Designing a minibinder against CheW

The target is the purine-binding chemotaxis protein CheW from Fusobacteriota, or possibly one domain of it: MKEKSKYLTFVLKNENYGIPINVVKEIIAMLPITEVPKTPNFIKGVINLRGKVISIMDLRLKLGLEEKSYDERTCIIVVDINTSEISKQMGIAVDIVAEVIDIHESQIQEISKEEIQIDGEFIKGMAKVKDRVISLLDIEKILTKNKLQNL

The starting binder is: MKFLKKLSKGSEKSAKKAFKKLGIDDKTLDEIFADPDNFFEKLKDVLKDYRLKAHLYKDKNGEDRVIIFVYDKKDGKLIVVGSFPVEN

Predicted starting complex, target first:
Amino acid sequence: MKEKSKYLTFVLKNENYGIPINVVKEIIAMLPITEVPKTPNFIKGVINLRGKVISIMDLRLKLGLEEKSYDERTCIIVVDINTSEISKQMGIAVDIVAEVIDIHESQIQEISKEEIQIDGEFIKGMAKVKDRVISLLDIEKILTKNKLQNL
Amino acid sequence: MKFLKKLSKGSEKSAKKAFKKLGIDDKTLDEIFADPDNFFEKLKDVLKDYRLKAHLYKDKNGEDRVIIFVYDKKDGKLIVVGSFPVEN
Repeated sequence: MKEKSKYLTFVLKNENYGIPINVVKEIIAMLPITEVPKTPNFIKGVINLRGKVISIMDLRLKLGLEEKSYDERTCIIVVDINTSEISKQMGIAVDIVAEVIDIHESQIQEISKEEIQIDGEFIKGMAKVKDRVISLLDIEKILTKNKLQNL
Repeated sequence: MKFLKKLSKGSEKSAKKAFKKLGIDDKTLDEIFADPDNFFEKLKDVLKDYRLKAHLYKDKNGEDRVIIFVYDKKDGKLIVVGSFPVEN
């Protein structure tokens, strides 16, 4: 049986989610956000990260979950997306970063949209790891659906 | 056998700031970051009261990286997490 893929896991509204660790560029605590007019509610604004302007997406709001005030556990995961058309860095705000796990392809199950709490468009599948269920997100679709944002 | 790759000034400053939250003084952090070959050993030594987990991975550019989690031993709460470029 072949090598597993590594995922960074995190929490939104007491549920576990995962993204491939290879998209993770940096993880930081929440910083003051500068709002940007005429953006969807899930685009909270931008931050200055060592001279770079990074857009911040609230992942709860993007996925259709209720809003939560940010606190000392809130993290920004800076992700790096490269497609044939766009090289893009964004920050995604999550409630709590949890851990890194290996997920074998045989642990991943497809799921009907009726069985999930969030918009199933953004889910690649669900993994059962020991006693946990982890929703694996299609982070590239999540971020590129707002390509040229003001789409 | 993994060693910390030379960080940019901005990345090093950000990493030091994150680890300062754990009460490590500036002099000790400077010494740790100045010695990439012994970075992980030295960091583990100063964080004995915490649980440290590290994971190797490759990013989208093929660069080897390590992500380091620092947990409070008492309640398992994640205190600091950082990702760093590394070399063999």

All structures and outcomes here are computational predictions, and none has been measured.

Step 1. K21I+N61Y replaces binder Lys21, which grazes target Ala29, and loop residue Asn61, which lies loosely against target Lys25, Asp80 and Asn82. The variant scores far below the starting design, which remains the baseline. No reliable complex is predicted. A bulky ring may fit that polar patch poorly, but either substitution could be responsible.

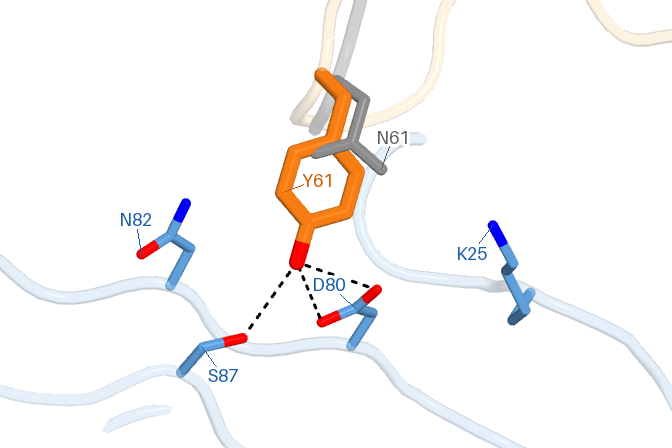
N61Y beside target Lys25, Asp80 and Asn82, with the old side chain gray, the new one orange and target residues blue. Here and below, any dashes link polar atoms that lie close in one sampled model; the description keeps to bonds found in a majority of the models.

Step 2. F69Y+L78V alters two hydrophobic binder residues: Phe69 rests on target Glu99 and Val100, and Leu78 on target Val97. The pair underperforms badly in silico, with no dependable binding mode. The added hydroxyl may be awkward to bury, or the shorter valine may leave a gap.

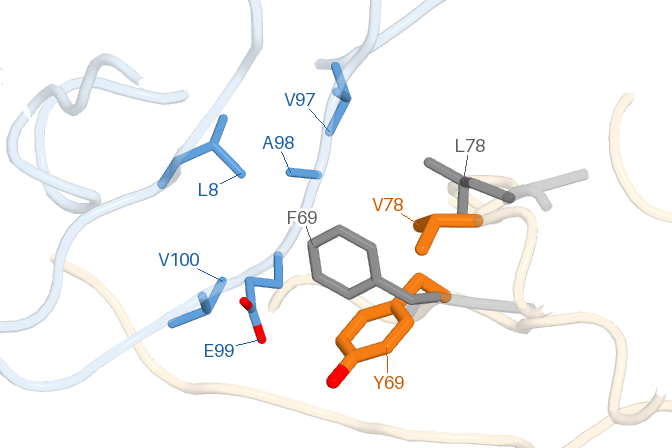
F69Y+L78V overlaid on the baseline pose, near target Val97, Ala98, Glu99 and Val100.

Step 3. In S11N+Y57W+K58I+F69Y, the main binder residues affected are Phe69 and Tyr57, which lies against target Ile21 and Asn22 and hydrogen-bonds to the backbone of target Val24. Binder Ser11 and Lys58 only brush target Arg50 and Asn22, respectively. This combination scores far below the baseline and cannot be placed with confidence. Tryptophan lacks the tyrosine hydroxyl, a plausible cost, though the four effects cannot be separated.

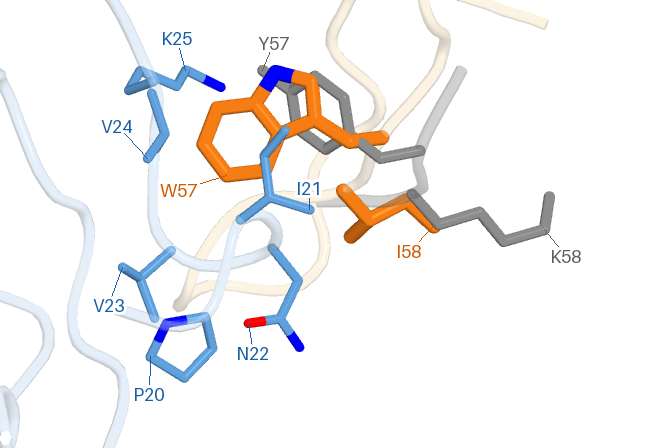
Y57W and K58I overlaid on the baseline pose, beside target Pro20 through Lys25.

Step 4. S11H+K58P+I67N+F69Y revisits three of those positions and adds binder Ile67, which contacts target Val100. In silico it underperforms by a wide margin, and its placement is uncertain. Proline can disrupt a strand, and asparagine is a poor partner for valine. F69Y is common to three unfavorable variants, but none isolates it.

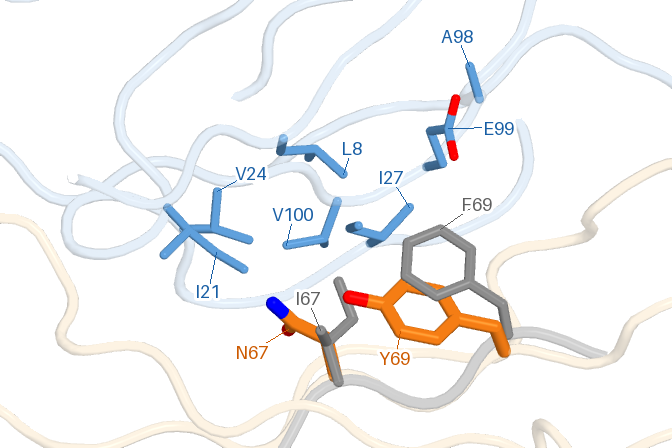
F69Y and I67N overlaid on the baseline pose, near target Ile21, Ile27 and Val100.

Step 5. K60S shortens binder Lys60, a loop residue that touches target Asn22 and Val23, shares a backbone hydrogen bond with Asn22 and forms a salt bridge with target Glu140. It scores far above the baseline and takes its place. Ser60 keeps the backbone bond and adds a hydrogen bond to the backbone of target Asp80. Binder Ile67 gains contact with target Ile21, and binder Lys77 no longer sits near the like-charged target Arg73. A small polar residue probably lets the loop settle better, outweighing the lost salt bridge.

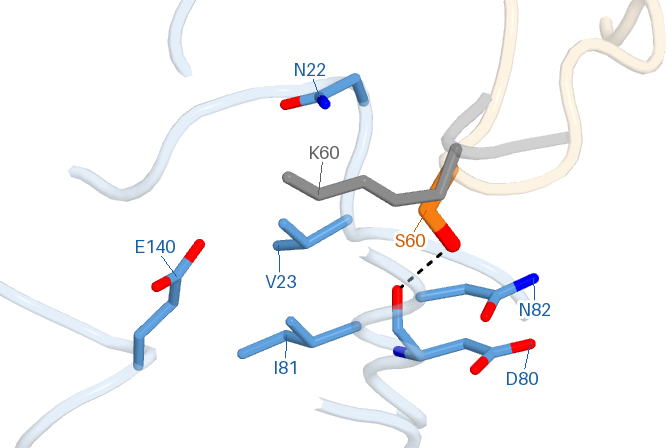
K60S among target Asn22, Val23, Asp80 and Glu140.

Step 6. L56I+I67K changes binder Leu56, which skims target Lys6, and Ile67, now nestled against target Ile21, Ile27 and Val100. The result scores far below the baseline, without a credible docked arrangement. Burying a charge among three hydrophobic side chains is the likelier problem, although L56I may contribute.

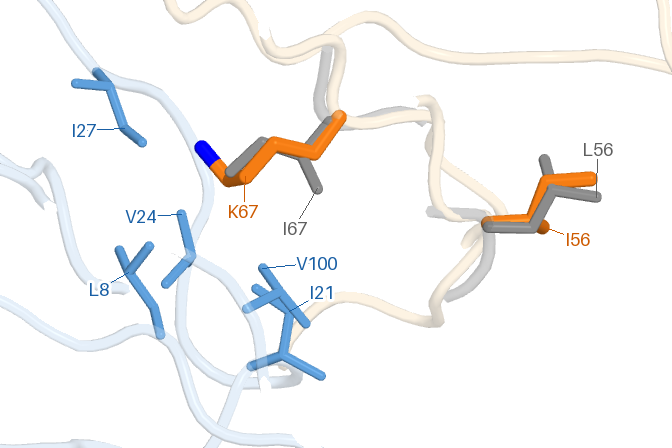
L56I+I67K overlaid on the baseline pose, near target Leu8, Ile21, Ile27 and Val100.

Step 7. S83E acts on the binder's third strand, where Ser83 lightly meets target Val24, Lys25 and Glu26. This single substitution underperforms heavily in silico, and no reliable complex emerges. Glutamate may crowd the target strand or repel its Glu26. A light contact does not guarantee spare room.

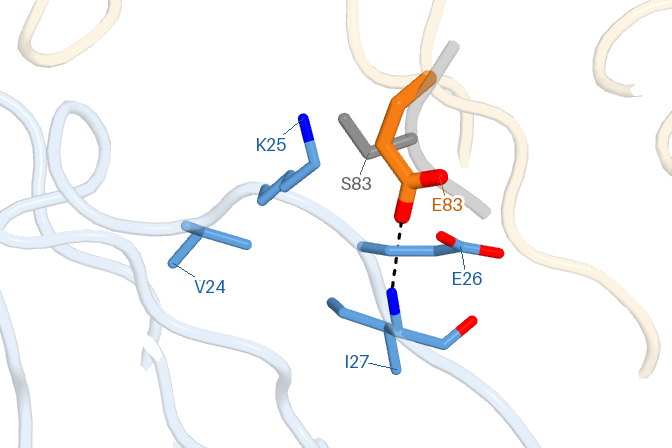
S83E beside target Val24, Lys25, Glu26 and Ile27.

Step 8. H55E+R65K+D75T+G82H spans four binder sites. His55 contacts target Val100, Arg65 lies against the like-charged target Lys25 and hydrogen-bonds to its backbone, Asp75 has no lasting target contact, and Gly82 grazes target Ile27. The variant scores above the baseline and is carried forward. Glu55 and Lys65 largely keep their predecessors' contacts, while His82 reaches target Ile28. Binder Ser8, Ser11 and Ser14 now engage target Arg50, Glu26 and Ile28, respectively, although binder Tyr57 and Ile67 lose some packing. The broader interface may explain the gain, which cannot be assigned to one substitution.

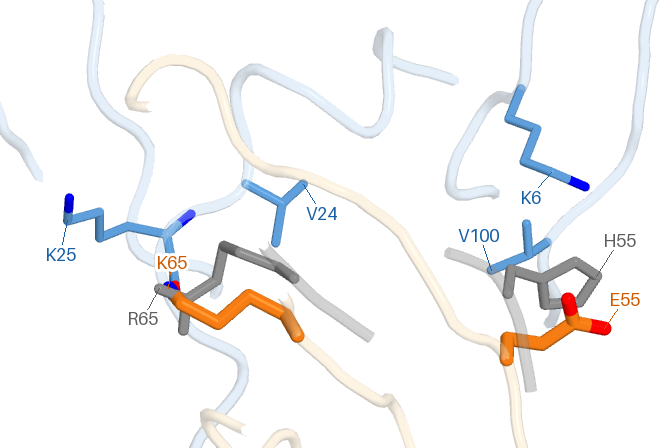
R65K and H55E near target Lys6, Val24, Lys25 and Val100.

Step 9. A18L enlarges Ala18, a residue of the binder's first helix that just reaches target Ala29. It scores far below the baseline. Leu18 gains no real packing, and the three serine contacts from step 8 vanish. Binder Glu55 picks up a salt bridge to target Lys6 and binder Ser60 a hydrogen bond to target Asn82, but these do not compensate. The extra bulk probably shifts the helix.

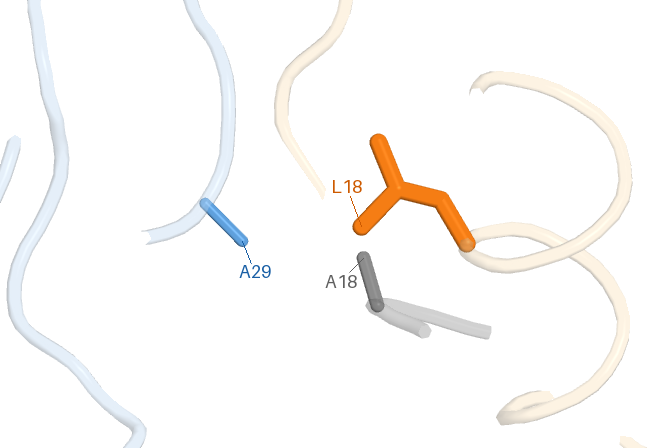
A18L opposite target Ala29.

Step 10. Y57F+H82F puts phenylalanine in place of binder Tyr57, which contacts target Ile21 and Val24 and bonds to the Val24 backbone, and binder His82, which rests on target Ile28. In silico the pair underperforms severely, leaving the binding mode unresolved. Both rings lose their hydrogen-bonding groups, and either loss could matter.

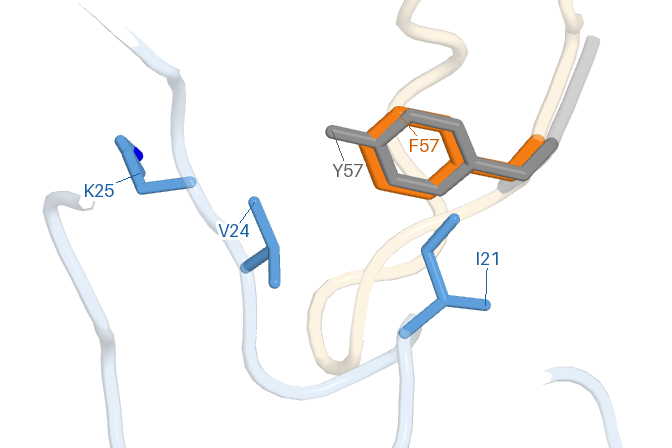
Y57F beside target Ile21, Val24 and Lys25.

Step 11. H82Y changes only the binder histidine lying on target Ile28. The variant scores far below the baseline. Tyr82 merely skims target Ile27 and Ile28. Binder Ser14 loses its contacts with target Ile28 and Ala29, and binder Lys17 its hydrogen bond to the backbone of target Met30. The larger ring seems to fit poorly and disturb the helix.

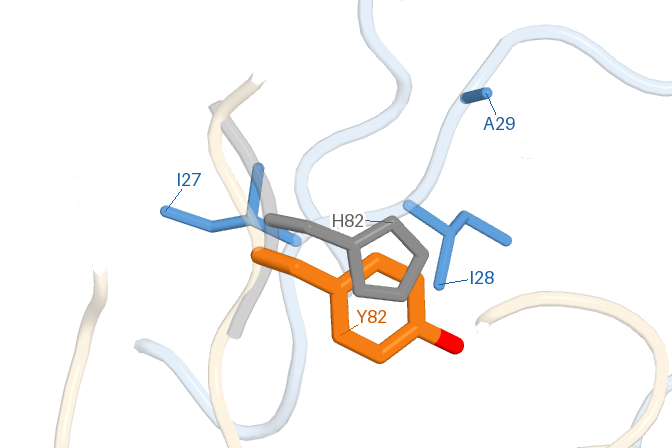
H82Y beside target Ile27, Ile28 and Ala29.

Step 12. S11D+K17V replaces two hydrogen-bonding binder residues: Ser11 bonds to target Glu26, and Lys17 to the backbone of target Met30. It outperforms the baseline in silico, and both substitutions are kept. Asp11 forms a salt bridge with target Arg50, and Val17 settles against target Leu31. A charge pair and a hydrophobic contact appear to be worth more together than the old bonds and the contacts that binder Ser8 and Ser14 give up.

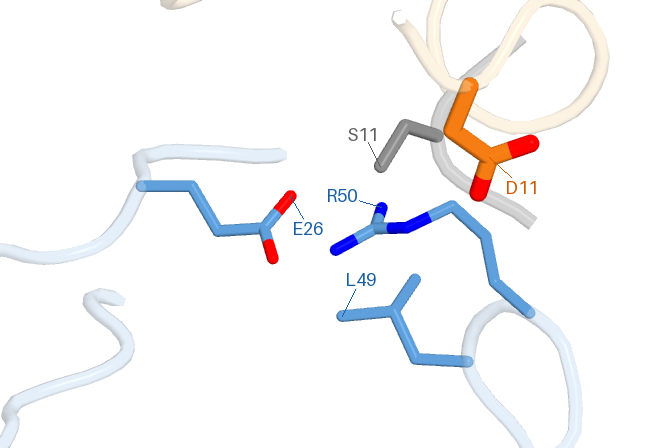
S11D near target Glu26, Leu49 and Arg50.

Step 13. V81A trims binder Val81, a third-strand residue touching target Ile27 and Val97. The smaller side chain scores below the baseline. Ala81 still meets Val97 but no longer reaches Ile27, suggesting that valine's branches help fill the space between them.

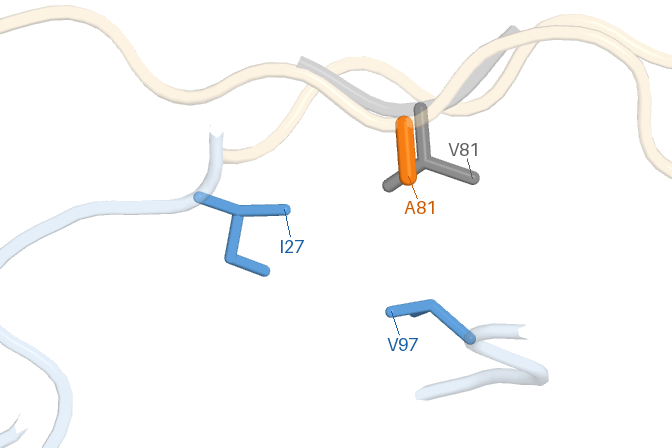
V81A with target Ile27 and Val97.

Step 14. H82F, now on its own, again replaces the binder ring that contacts target Ile28. It underperforms greatly in silico. Phe82 only brushes target Ile27, and binder Ser83 loses its packing on target Glu26 and Ile27 along with its backbone hydrogen bond to Ile27. Since tyrosine also fares poorly, histidine's compact ring probably allows a close approach between strands that larger rings hinder.

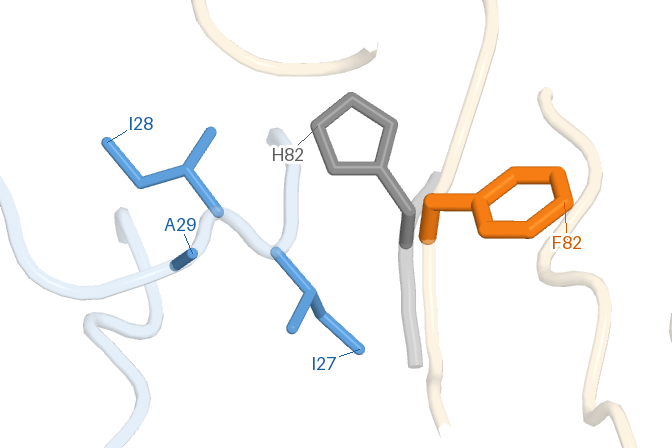
H82F beside target Ile27, Ile28 and Ala29.

Step 15. E12K+S14T alters the binder's first helix, where Glu12 has no persistent target contact and Ser14 touches target Ile28. Scoring above the baseline, this variant replaces it. Lys12 stays out of the interface, Thr14 keeps the Ile28 contact, and binder His82 gains a hydrogen bond to the backbone of target Ile27. Threonine's extra methyl may suit isoleucine, but an indirect effect of Lys12 is also possible.

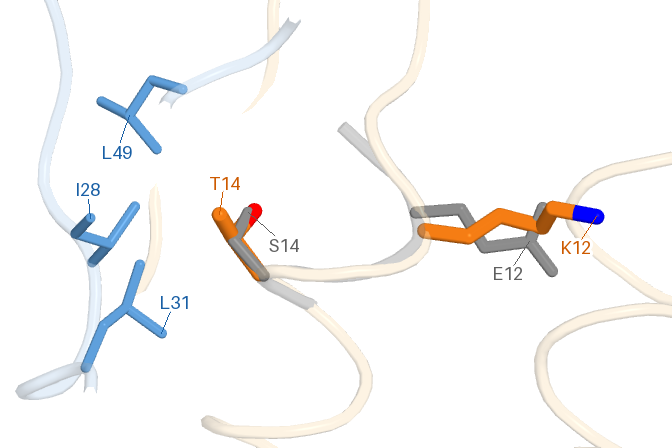
E12K+S14T with target Ile28, Leu31 and Leu49.

Step 16. Y57S removes the ring of binder Tyr57, which lies on target Ile21 and Val24 and bonds to the Val24 backbone. It scores far below the baseline. Ser57 touches only Ile21. Binder Lys65 shifts its hydrogen bond from the backbone of target Lys25 to that of Val24, and binder Ser83 loses packing on target Ile27. Tyrosine probably supplies both bulk and a well-placed hydroxyl, which serine, phenylalanine and tryptophan cannot match.

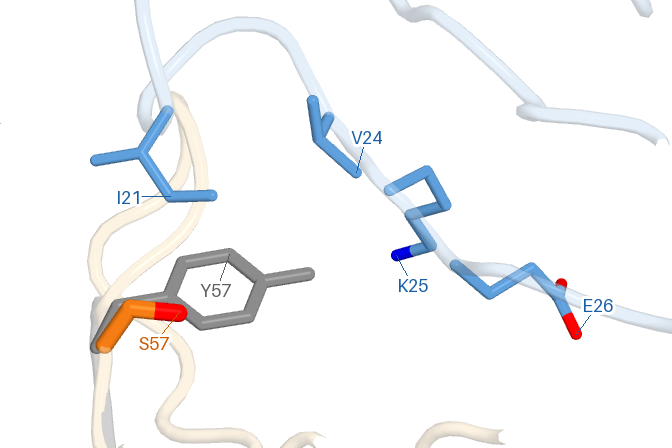
Y57S near target Ile21, Val24, Lys25 and Glu26.

Step 17. V17S+K21E+K65R+H82L changes four interface residues of the binder. Val17 contacts target Leu31, while Lys21, Lys65 and His82 hydrogen-bond to the backbones of target Glu72, Lys25 and Ile27, respectively. The variant underperforms drastically in silico, with no trustworthy pose. Arg65 was accommodated earlier, so the likelier costs are lost packing at 17, reversed charge at 21 and the missing histidine at 82.

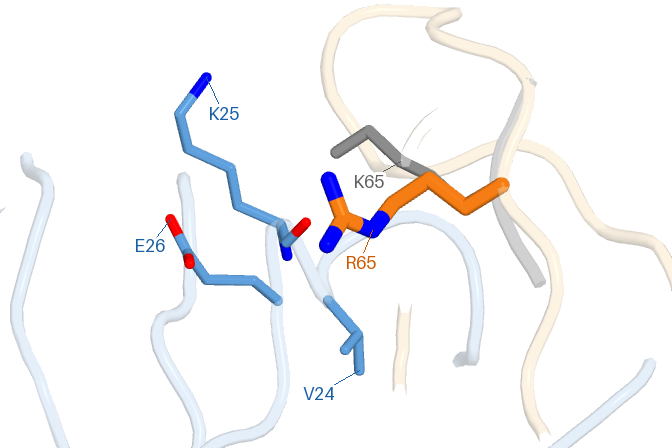
K65R overlaid on the baseline pose, beside target Val24, Lys25 and Glu26.

The best design is the baseline from step 15, carrying S11D+E12K+S14T+K17V+H55E+K60S+R65K+D75T+G82H. It scores far above the start and has a confidently predicted interface: MKFLKKLSKGDKKTAKVAFKKLGIDDKTLDEIFADPDNFFEKLKDVLKDYRLKAELYKDSNGEDKVIIFVYDKKTGKLIVVHSFPVEN

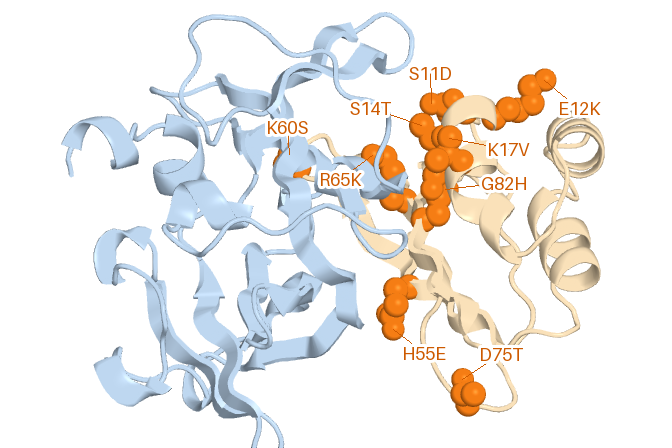
The final complex, with the target pale blue, the binder pale orange and side chains that differ from the start as orange spheres.

The predictions favor a binder that satisfies the target's backbone from Asn22 to Ile27 while covering the hydrophobic side chains nearby. Binder Tyr57, a small polar Ser60, Lys65, His82 and Ser83 provide those hydrogen bonds, with the clearest evidence at 57, 60, 82 and 83. Hydrophobic binder residues Ile67, Phe69, Leu78 and Val81 cover target Ile27 and the stretch from Val97 to Val100, though only position 81 is tested alone. Along the binder's first helix and the loop before it, the favored arrangement is an acid at 11 facing target Arg50, modest branched side chains at 14 and 17 against target Ile28 and Leu31, and Lys21 reaching the backbone of target Glu72.

The predictions disfavor leucine in place of binder Ala18, larger rings at 82, glutamate at 83 and trimming Tyr57 or Val81. Polar replacements at 67 and 69 also look risky, although they appear only in combinations. Close fit seems to matter more than an added salt bridge at the edge of the interface.